# A minibinder at the helix and loop of a response regulatory domain

A phenylalanine stands out at this site, set just after a proline in a loop of the target, a bacterial response regulatory domain-containing protein. Nearby lie a helix bearing leucines and glutamates and a short loop of aspartates.

Target sequence: MKVLLVEDDAGLREGMAELIAEQTPVREAGSVAEALRVLQEESFALVLTDLRIGDSGGGGRIILEAARKRLQPVAIVSASSAEEVVRVLRPHEPDAVLSKPFQIEDMMLLVERFVRLRRDVERLAAGSVPPEDSWTTEPTTGLRLSQRPDGSLWMRLAPGASHRPPVSQGRAALVVEGSLEVDGERRGRDHYFYLAAGPRELRSHEGCLAVSLPLDA

Starting binder, a 65-residue minibinder: MWELLEYYRRGDKEVWVYFRASGDRIFARIIYRRGSREYTFWFRSKKDEEKLIRKAFRFARKLIR

A model of the two together, with the target as the first chain:
Amino acid sequence: MKVLLVEDDAGLREGMAELIAEQTPVREAGSVAEALRVLQEESFALVLTDLRIGDSGGGGRIILEAARKRLQPVAIVSASSAEEVVRVLRPHEPDAVLSKPFQIEDMMLLVERFVRLRRDVERLAAGSVPPEDSWTTEPTTGLRLSQRPDGSLWMRLAPGASHRPPVSQGRAALVVEGSLEVDGERRGRDHYFYLAAGPRELRSHEGCLAVSLPLDA
Amino acid sequence: MWELLEYYRRGDKEVWVYFRASGDRIFARIIYRRGSREYTFWFRSKKDEEKLIRKAFRFARKLIR
Repeated sequence: MKVLLVEDDAGLREGMAELIAEQTPVREAGSVAEALRVLQEESFALVLTDLRIGDSGGGGRIILEAARKRLQPVAIVSASSAEEVVRVLRPHEPDAVLSKPFQIEDMMLLVERFVRLRRDVERLAAGSVPPEDSWTTEPTTGLRLSQRPDGSLWMRLAPGASHRPPVSQGRAALVVEGSLEVDGERRGRDHYFYLAAGPRELRSHEGCLAVSLPLDA
Repeated sequence: MWELLEYYRRGDKEVWVYFRASGDRIFARIIYRRGSREYTFWFRSKKDEEKLIRKAFRFARKLIR
């Protein structure tokens, strides 16, 4: 599982990439343009970017927006407080912030958390579907849920059904059967995606079974 | 308590390399300033001081380039 590291300071980027590579493969980008190109080519367990990349210093916002469209999680590295980062990035909210003074251990733990989260949801998606008696019954909405003791949430949507959850915490997710549209972005069987915190719109034309696991499960 | 091992300065970049032993763990801390930005990096090891110090200095030299 790969991490994208975006940092325009070449020495810092190379040093950080070397440390992250001890845990997981790393793709490096030194500019906004390169990061956008790479995001079109690959999917990542985490996009880790400095807030101020590029000519105007607004590059982190551009990268966050691009990763959001591709349903990938984003962590922002910033010299500013987390509160200020969130304010600058509205209406978008990053999935994590490493703010000044950020420590390399915190970065490494964050990377490990997202990589493990993706691995765990992939393992769940390949495993057994929850037993029938664990599912909610909801006769009028076409939505059924099964919340499991391991923290996973399984969702079944009937054809044409939709669900608008208030996602309180980001979740790694996979479609096990059928397909799902997340805020207009389609995901089919076995395609990993990250369901960001906030109001989300989930819709399935053909029906789906999906599983998700929260970041802090 | 942290011991300063090295200080580097080049242009608007500054790097401090600190060392500390605590119990059975050994730590290096690097502070990197570039203009108005400041980053702190921690490296830890169990009892391989030379390897930790080499890793910390390798990282610091990349920063100061």

Target and binder were modeled together, so all structures and binding outcomes here are predictions rather than measurements.

## The strand beside the phenylalanine loop

The first mutant changed the binder's T to I at position 40, W to Y at 42 and K to H at 62. On the fourth strand, T40 had grazed target P101, F102 and Q103, and W42 had rested on Q103. Helical K62 had touched target G15 and formed a salt bridge with E18.

Predicted binding improved, and this became the best design so far. I40 and Y42 both met target P101, and the backbone of Y42 hydrogen-bonded to that of target F102 and I104. H62 lay against target E14, G15 and E18, hydrogen-bonding to the last. Backbone pairing plausibly anchored the strand, though no substitution was tested alone.

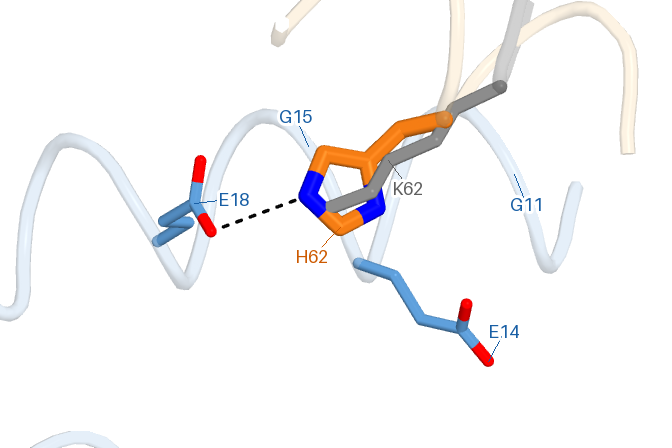
K to H at position 62 near target E14, G15 and E18, with the old side chain gray, the new one orange and target residues blue. Here and below, any dashes link polar atoms that lie close in one sampled model; only those that persist from model to model count as bonds in the text.

## The leucine helix and the aspartate loop

Next came Y to E at position 32 and F to L at 59. Binder Y32 had hydrogen-bonded to target D9, while F59 had covered G15, M16 and L19 on the target helix. The mutant ranked far lower, and the model could not place it reliably. Glutamate may have repelled D9, and leucine may have covered the helix less well than a flat ring.

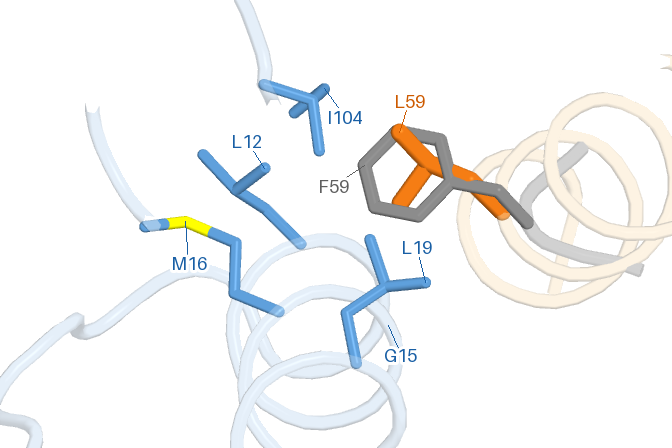
F to L at position 59, with target L12, G15, M16, L19 and I104.

Another mutant paired R to A at position 37 with R to D at 65. Binder R37 had formed a salt bridge with target D8, and R65 had brushed target E14. Predicted binding was reduced. Neither new residue held a contact, although binder Y39 reached target K100. Making the binder less positive probably suited this acidic surface poorly.

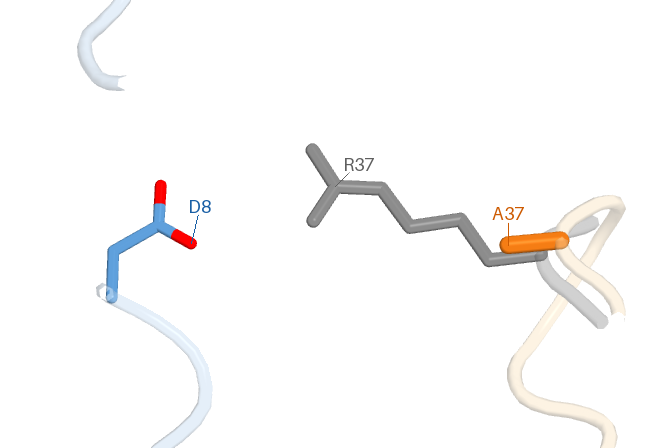
R to A at position 37, with target D8.

Y to A at position 32 and F to I at 59 again replaced the binder rings that touched target D9 and the G15, M16 and L19 patch. The pair was predicted to be strongly deleterious and gave no dependable complex. Since no acid was added this time, the loss of one or both rings seemed the likelier common cause.

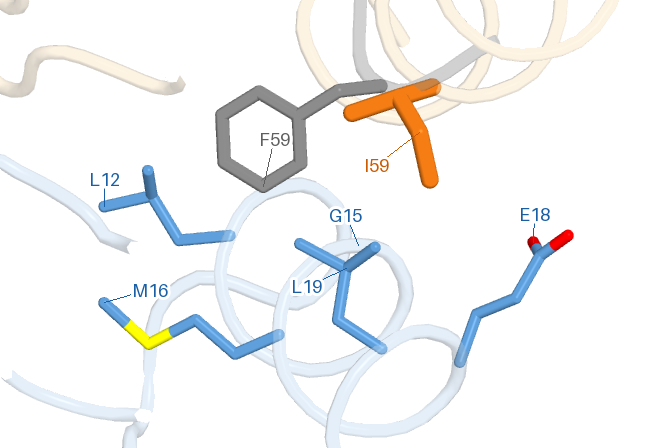
F to I at position 59, with target L12, G15, M16, E18 and L19.

E to S at position 6 altered a binder residue with no lasting target contact, and the accompanying R to K at 34 altered a salt-bridge partner of target D9. Predicted binding was unchanged, so neither was kept. S6 made no contact and K34 preserved the bridge, suggesting that either basic side chain would serve.

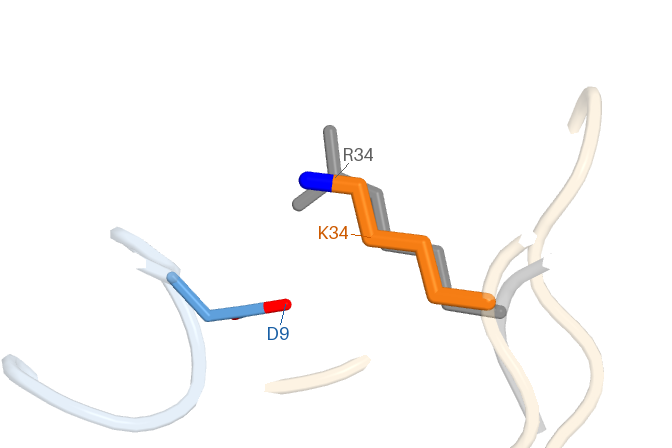
R to K at position 34, with target D9.

## The charged rim and the nonpolar center

Three binder arginines were then replaced: R to L at position 37, R to S at 44 and R to M at 58. They had formed salt bridges with target D8, with E105 and D106, and with E18, respectively. The set was predicted to be neutral and was not retained.

L37 had no steady partner, S44 made a backbone hydrogen bond to target E105, and M58 lay against target E18 and L19. Binder F41 lost target I104, and H62 fitted less closely against E18. These bridges appeared dispensable, perhaps because the new contacts compensated.

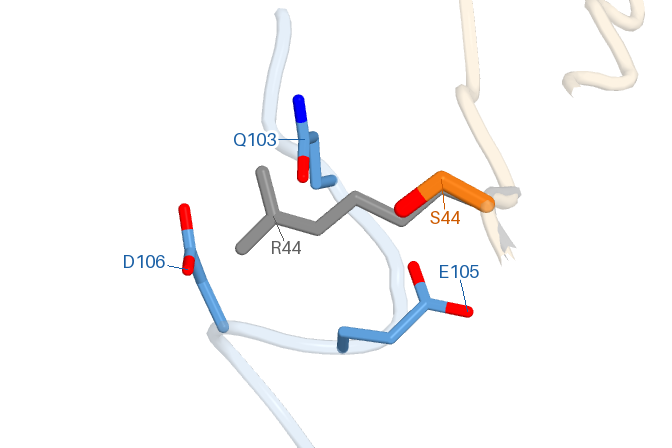
R to S at position 44, with target Q103, E105 and D106.

The following mutant combined F to R at position 41, K to F at 55 and F to M at 59. Binder F41 had nestled against target L12, F102 and I104; K55 had touched L19 and paired with E22; F59 had covered the target helix. A much weaker binder was expected, and no trustworthy arrangement emerged. A charge in the nonpolar center could explain this, as could the lost bridge or the lost ring at 59.

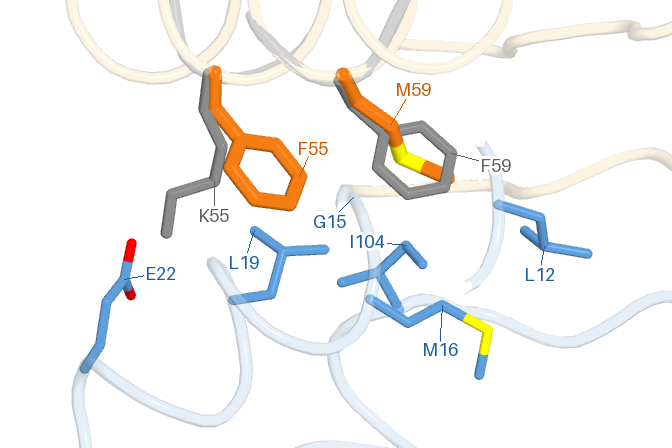
F to M at position 59 and K to F at 55, laid onto the earlier pose, with target L12, M16, L19, E22 and I104.

R to H at position 44 came with R to F at 58 and L to M at 63. The binder arginines had bridged to target E105, D106 and E18, and L63 had touched target L12. Predicted binding fell sharply, leaving the docking uncertain. Both arginines had been replaced harmlessly before, so the new rings or the change at 63 were more suspect than the lost charges.

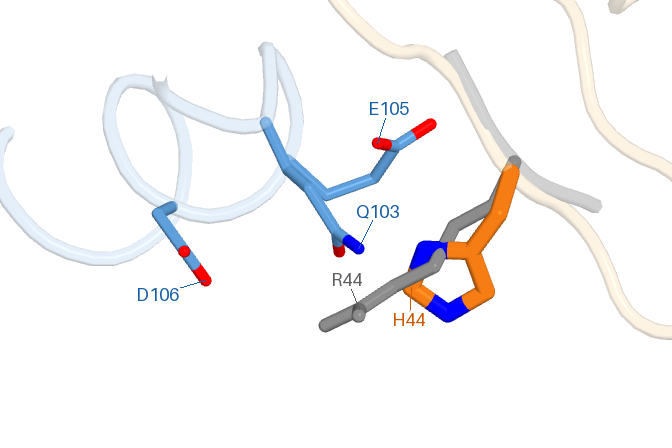
R to H at position 44, with target Q103, E105 and D106.

R to F at position 34, R to S at 37 and F to M at 43 followed. The binder arginines had paired with target D9 and D8, and F43 had touched target L19 and I104. This combination was predicted to be harmful. F34 only skimmed D9, S37 had no steady contact and M43 kept only I104, while binder Y39 met target K100. Since the bridge from 37 had proved dispensable, losing the D9 bridge or the L19 contact may have mattered more.

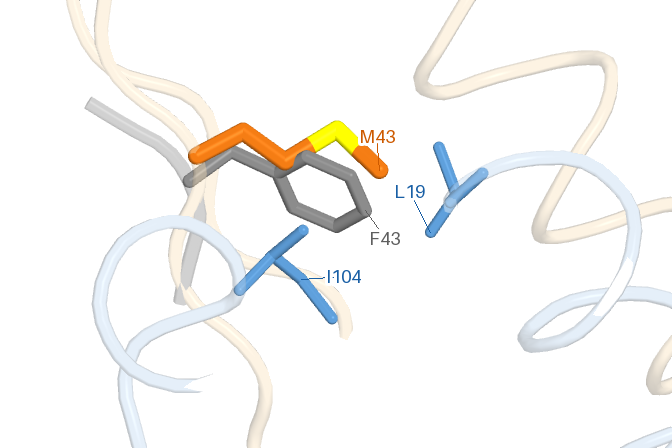
F to M at position 43, with target L19 and I104.

## Around the target's K100 and E22

The next substitutions were R to K at position 34, Y to D at 39 and K to R at 55. Binder R34 had bridged to target D9, Y39 had touched L12, and K55 had contacted L19 and E22. The mutant ranked higher and became the best design so far.

K34 and R55 kept their predecessors' partners, and D39 formed a salt bridge with target K100. That pairing was a plausible source of the gain, although it was not isolated. The gain came despite binder R37 lying near the like charge of K100 and F41 losing target I104.

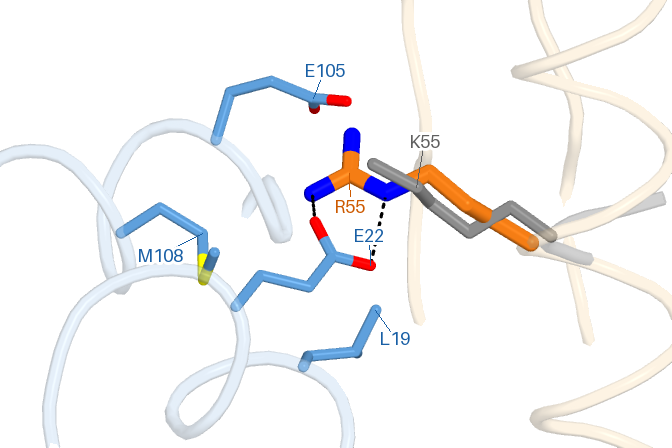
K to R at position 55, with target L19, E22, E105 and M108.

On this new background, R to E at position 55 was combined with L to I at 63. Binder R55 had touched target L19 and paired with E22, and L63 had met L12. Predicted binding was greatly reduced. I63 still touched L12 and binder F41 regained target I104, but E55 now faced the negative E22. Repulsion was the most evident explanation, though the branched isoleucine could have contributed.

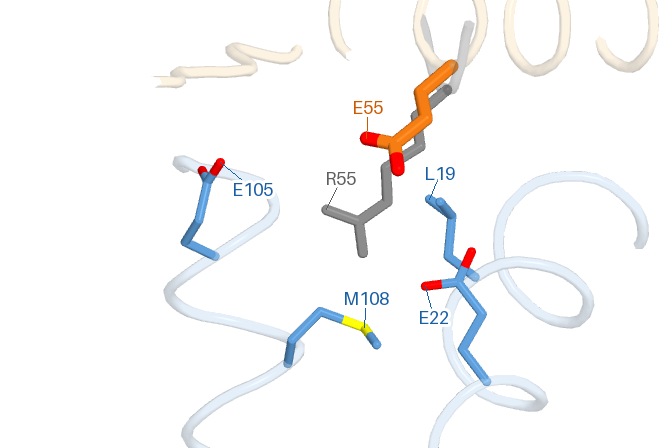
R to E at position 55, with target L19, E22, E105 and M108.

F to N at position 41, R to Y at 58 and L to I at 63 changed the binder's contacts with target L12 and F102, with E18, and with L12, respectively. This mutant ranked far lower and had no reliable placement. Polar asparagine probably suited the nonpolar center badly, but a ring at 58 and isoleucine at 63 had each appeared in earlier low-ranking mutants too.

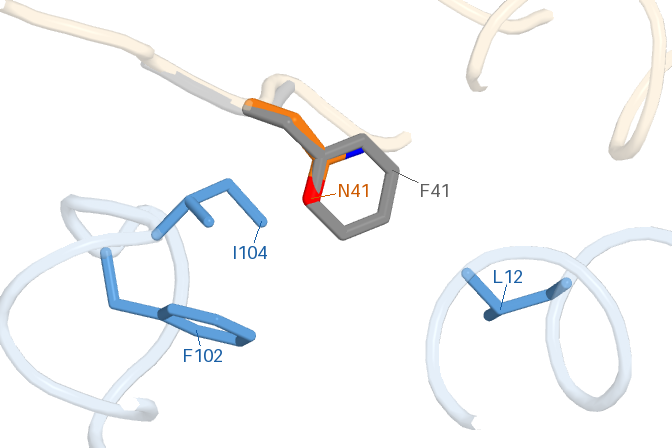
F to N at position 41, laid onto the earlier pose, with target L12, F102 and I104.

## Behind the interface and along the strand

I to Y at position 26 and L to V at 52 involved binder strand and helix residues with no steady target contact. The pair was predicted to be beneficial and was carried forward in the best design so far. Neither new residue touched the target, yet binder F41 and F59 gained target I104, and R55 reached M108. The binder's helix and sheet may have settled differently, but the contacts did not show how.

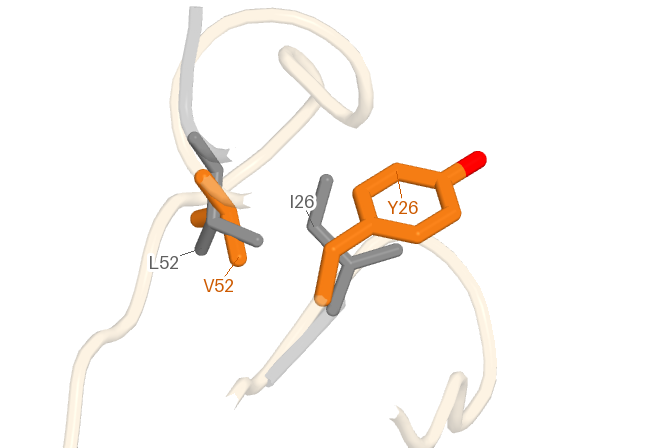
I to Y at position 26 and L to V at 52, with no target residue close enough to be drawn.

The fourth strand then received I to S at position 40, Y to V at 42 and R to Q at 44. Binder I40 and Y42 had rested on target P101, Y42 also on Q103, and R44 had engaged Q103, E105 and D106. The result was expected to be a far weaker binder.

Backbone hydrogen bonds survived, but S40 only grazed P101, V42 no longer reached it, and Q44 lacked the D106 bridge. Binder R37 lost its bridges to target E7 and D9, and R55 lost M108, while F43 gained L19. As serine had been tolerated at 44, uncovering the proline seemed the likelier cost.

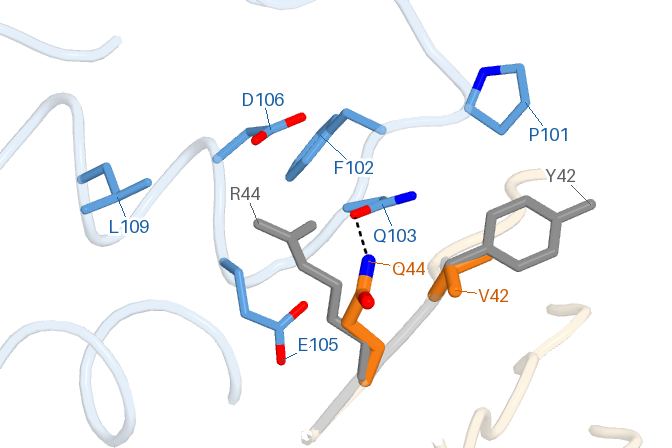
Y to V at position 42 and R to Q at 44, with target P101, F102, Q103, E105 and D106.

## The L12 and I104 patch and its acidic border

F to N at position 41 was next joined by F to T at 59 and L to Y at 63. All three binder residues had touched target L12, with F41 also meeting F102 and I104, and F59 spanning G15, M16, L19 and I104. The substitutions were predicted to be highly deleterious, and no credible complex formed. Adding polar groups throughout the nonpolar center probably undermined it.

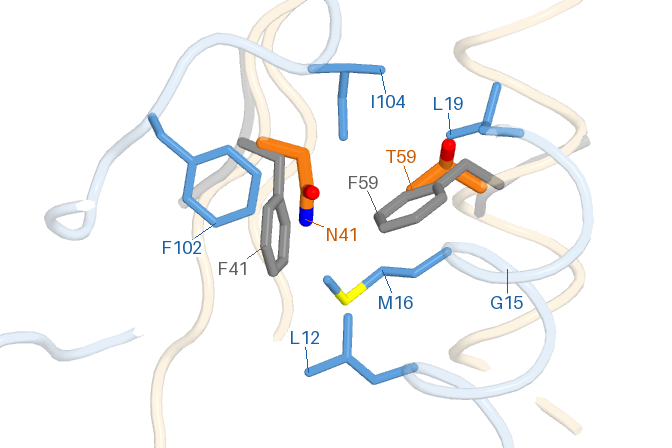
F to T at position 59 and F to N at 41, laid onto the earlier pose, with target L12, M16, L19, F102 and I104.

Another mutant carried F to Y at position 27, S to D at 36 and R to K at 65. Of these binder residues only R65 had a steady partner, a salt bridge to target E14. Its rank was essentially level, and it was set aside. Y27 and D36 made no lasting contact, and binder F41 lost target I104. K65 kept the bridge, presumably because it kept the charge.

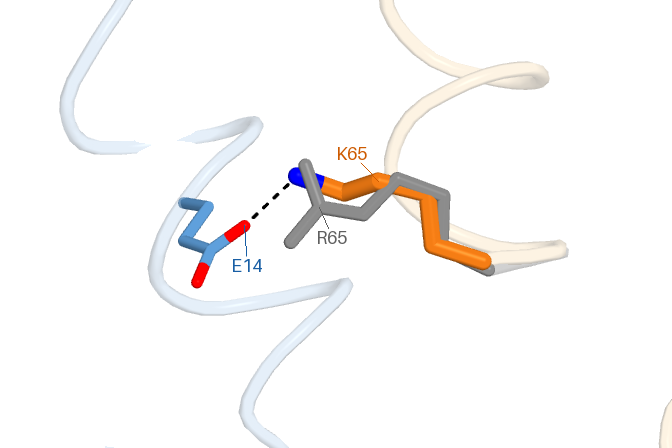
R to K at position 65, with target E14.

R to K at position 37 was tried with F to V at 41 and K to P at 46. Binder R37 had bridged to target E7 and D9 near K100, F41 had touched L12, F102 and I104, and K46 had no steady contact. The changes were predicted to be harmless but brought no gain and were not kept.

K37 paired with target D8, V41 touched only I104, P46 made no contact, and binder L63 gained target G11. Position 41 thus seemed to need nonpolar character more than a ring.

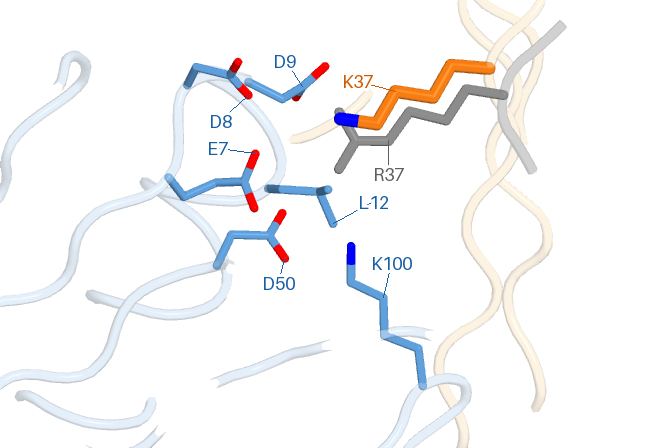
R to K at position 37, with target E7, D8, D9 and K100.

F to W at position 43 and F to Q at 59 replaced binder rings that both touched target I104, with F59 also covering L12 and its helix. Predicted binding dropped steeply, and the model found no convincing fit. Tryptophan may have been too bulky, but every mutant lacking F59 had fared similarly, pointing to that ring even though it was never changed alone.

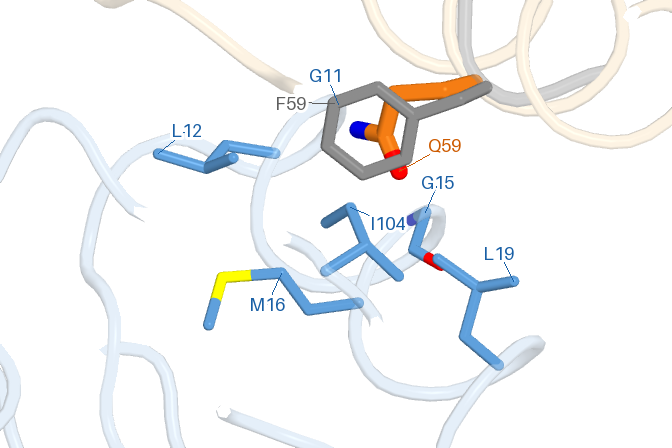
F to Q at position 59, laid onto the earlier pose, with target L12, G15, M16, L19 and I104.

## What the target asks of a binder

The best design overall carried Y26, K34, D39, I40, Y42, V52, R55 and H62. It ranked far higher than the start, with a confidently predicted interface.

Final sequence: MWELLEYYRRGDKEVWVYFRASGDRYFARIIYRKGSREDIFYFRSKKDEEKVIRRAFRFARHLIR

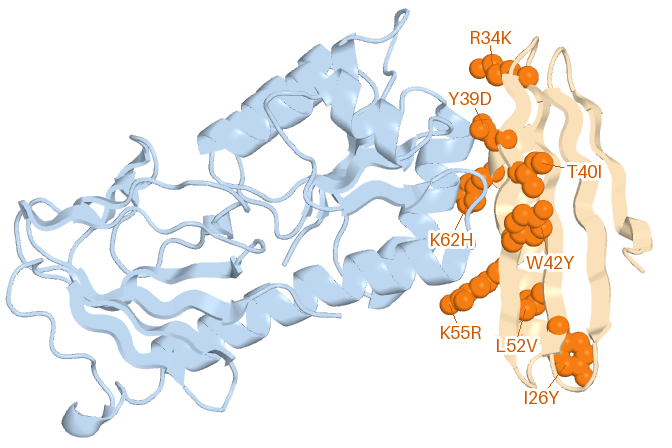
The final complex, with the target pale blue, the binder pale orange and side chains that differ from the start as orange spheres.

The predictions favored a nonpolar center: phenylalanine at binder position 59 over target L12, G15, M16, L19 and I104, supported by a nonpolar residue at 41, F43 and L63. Beside it, they favored a strand pairing with the backbone of target F102 and I104, with side chains such as I40 and Y42 covering P101. Y26 and V52 helped as a pair without touching the target.

Around the rim, the preferred binder had basic residues at 34, 55 and 65 facing target D9, E22 and E14, an acid at 39 facing K100, Y32 against D9 and H62 against E18. The salt bridges from binder positions 37, 44 and 58 were more negotiable. Because substitutions came in groups, the warnings remain inferences, but the predictions argued against replacing F59, putting polar residues at 41, shrinking 40 and 42 together, adding a ring at 58, or setting an acid opposite target E22.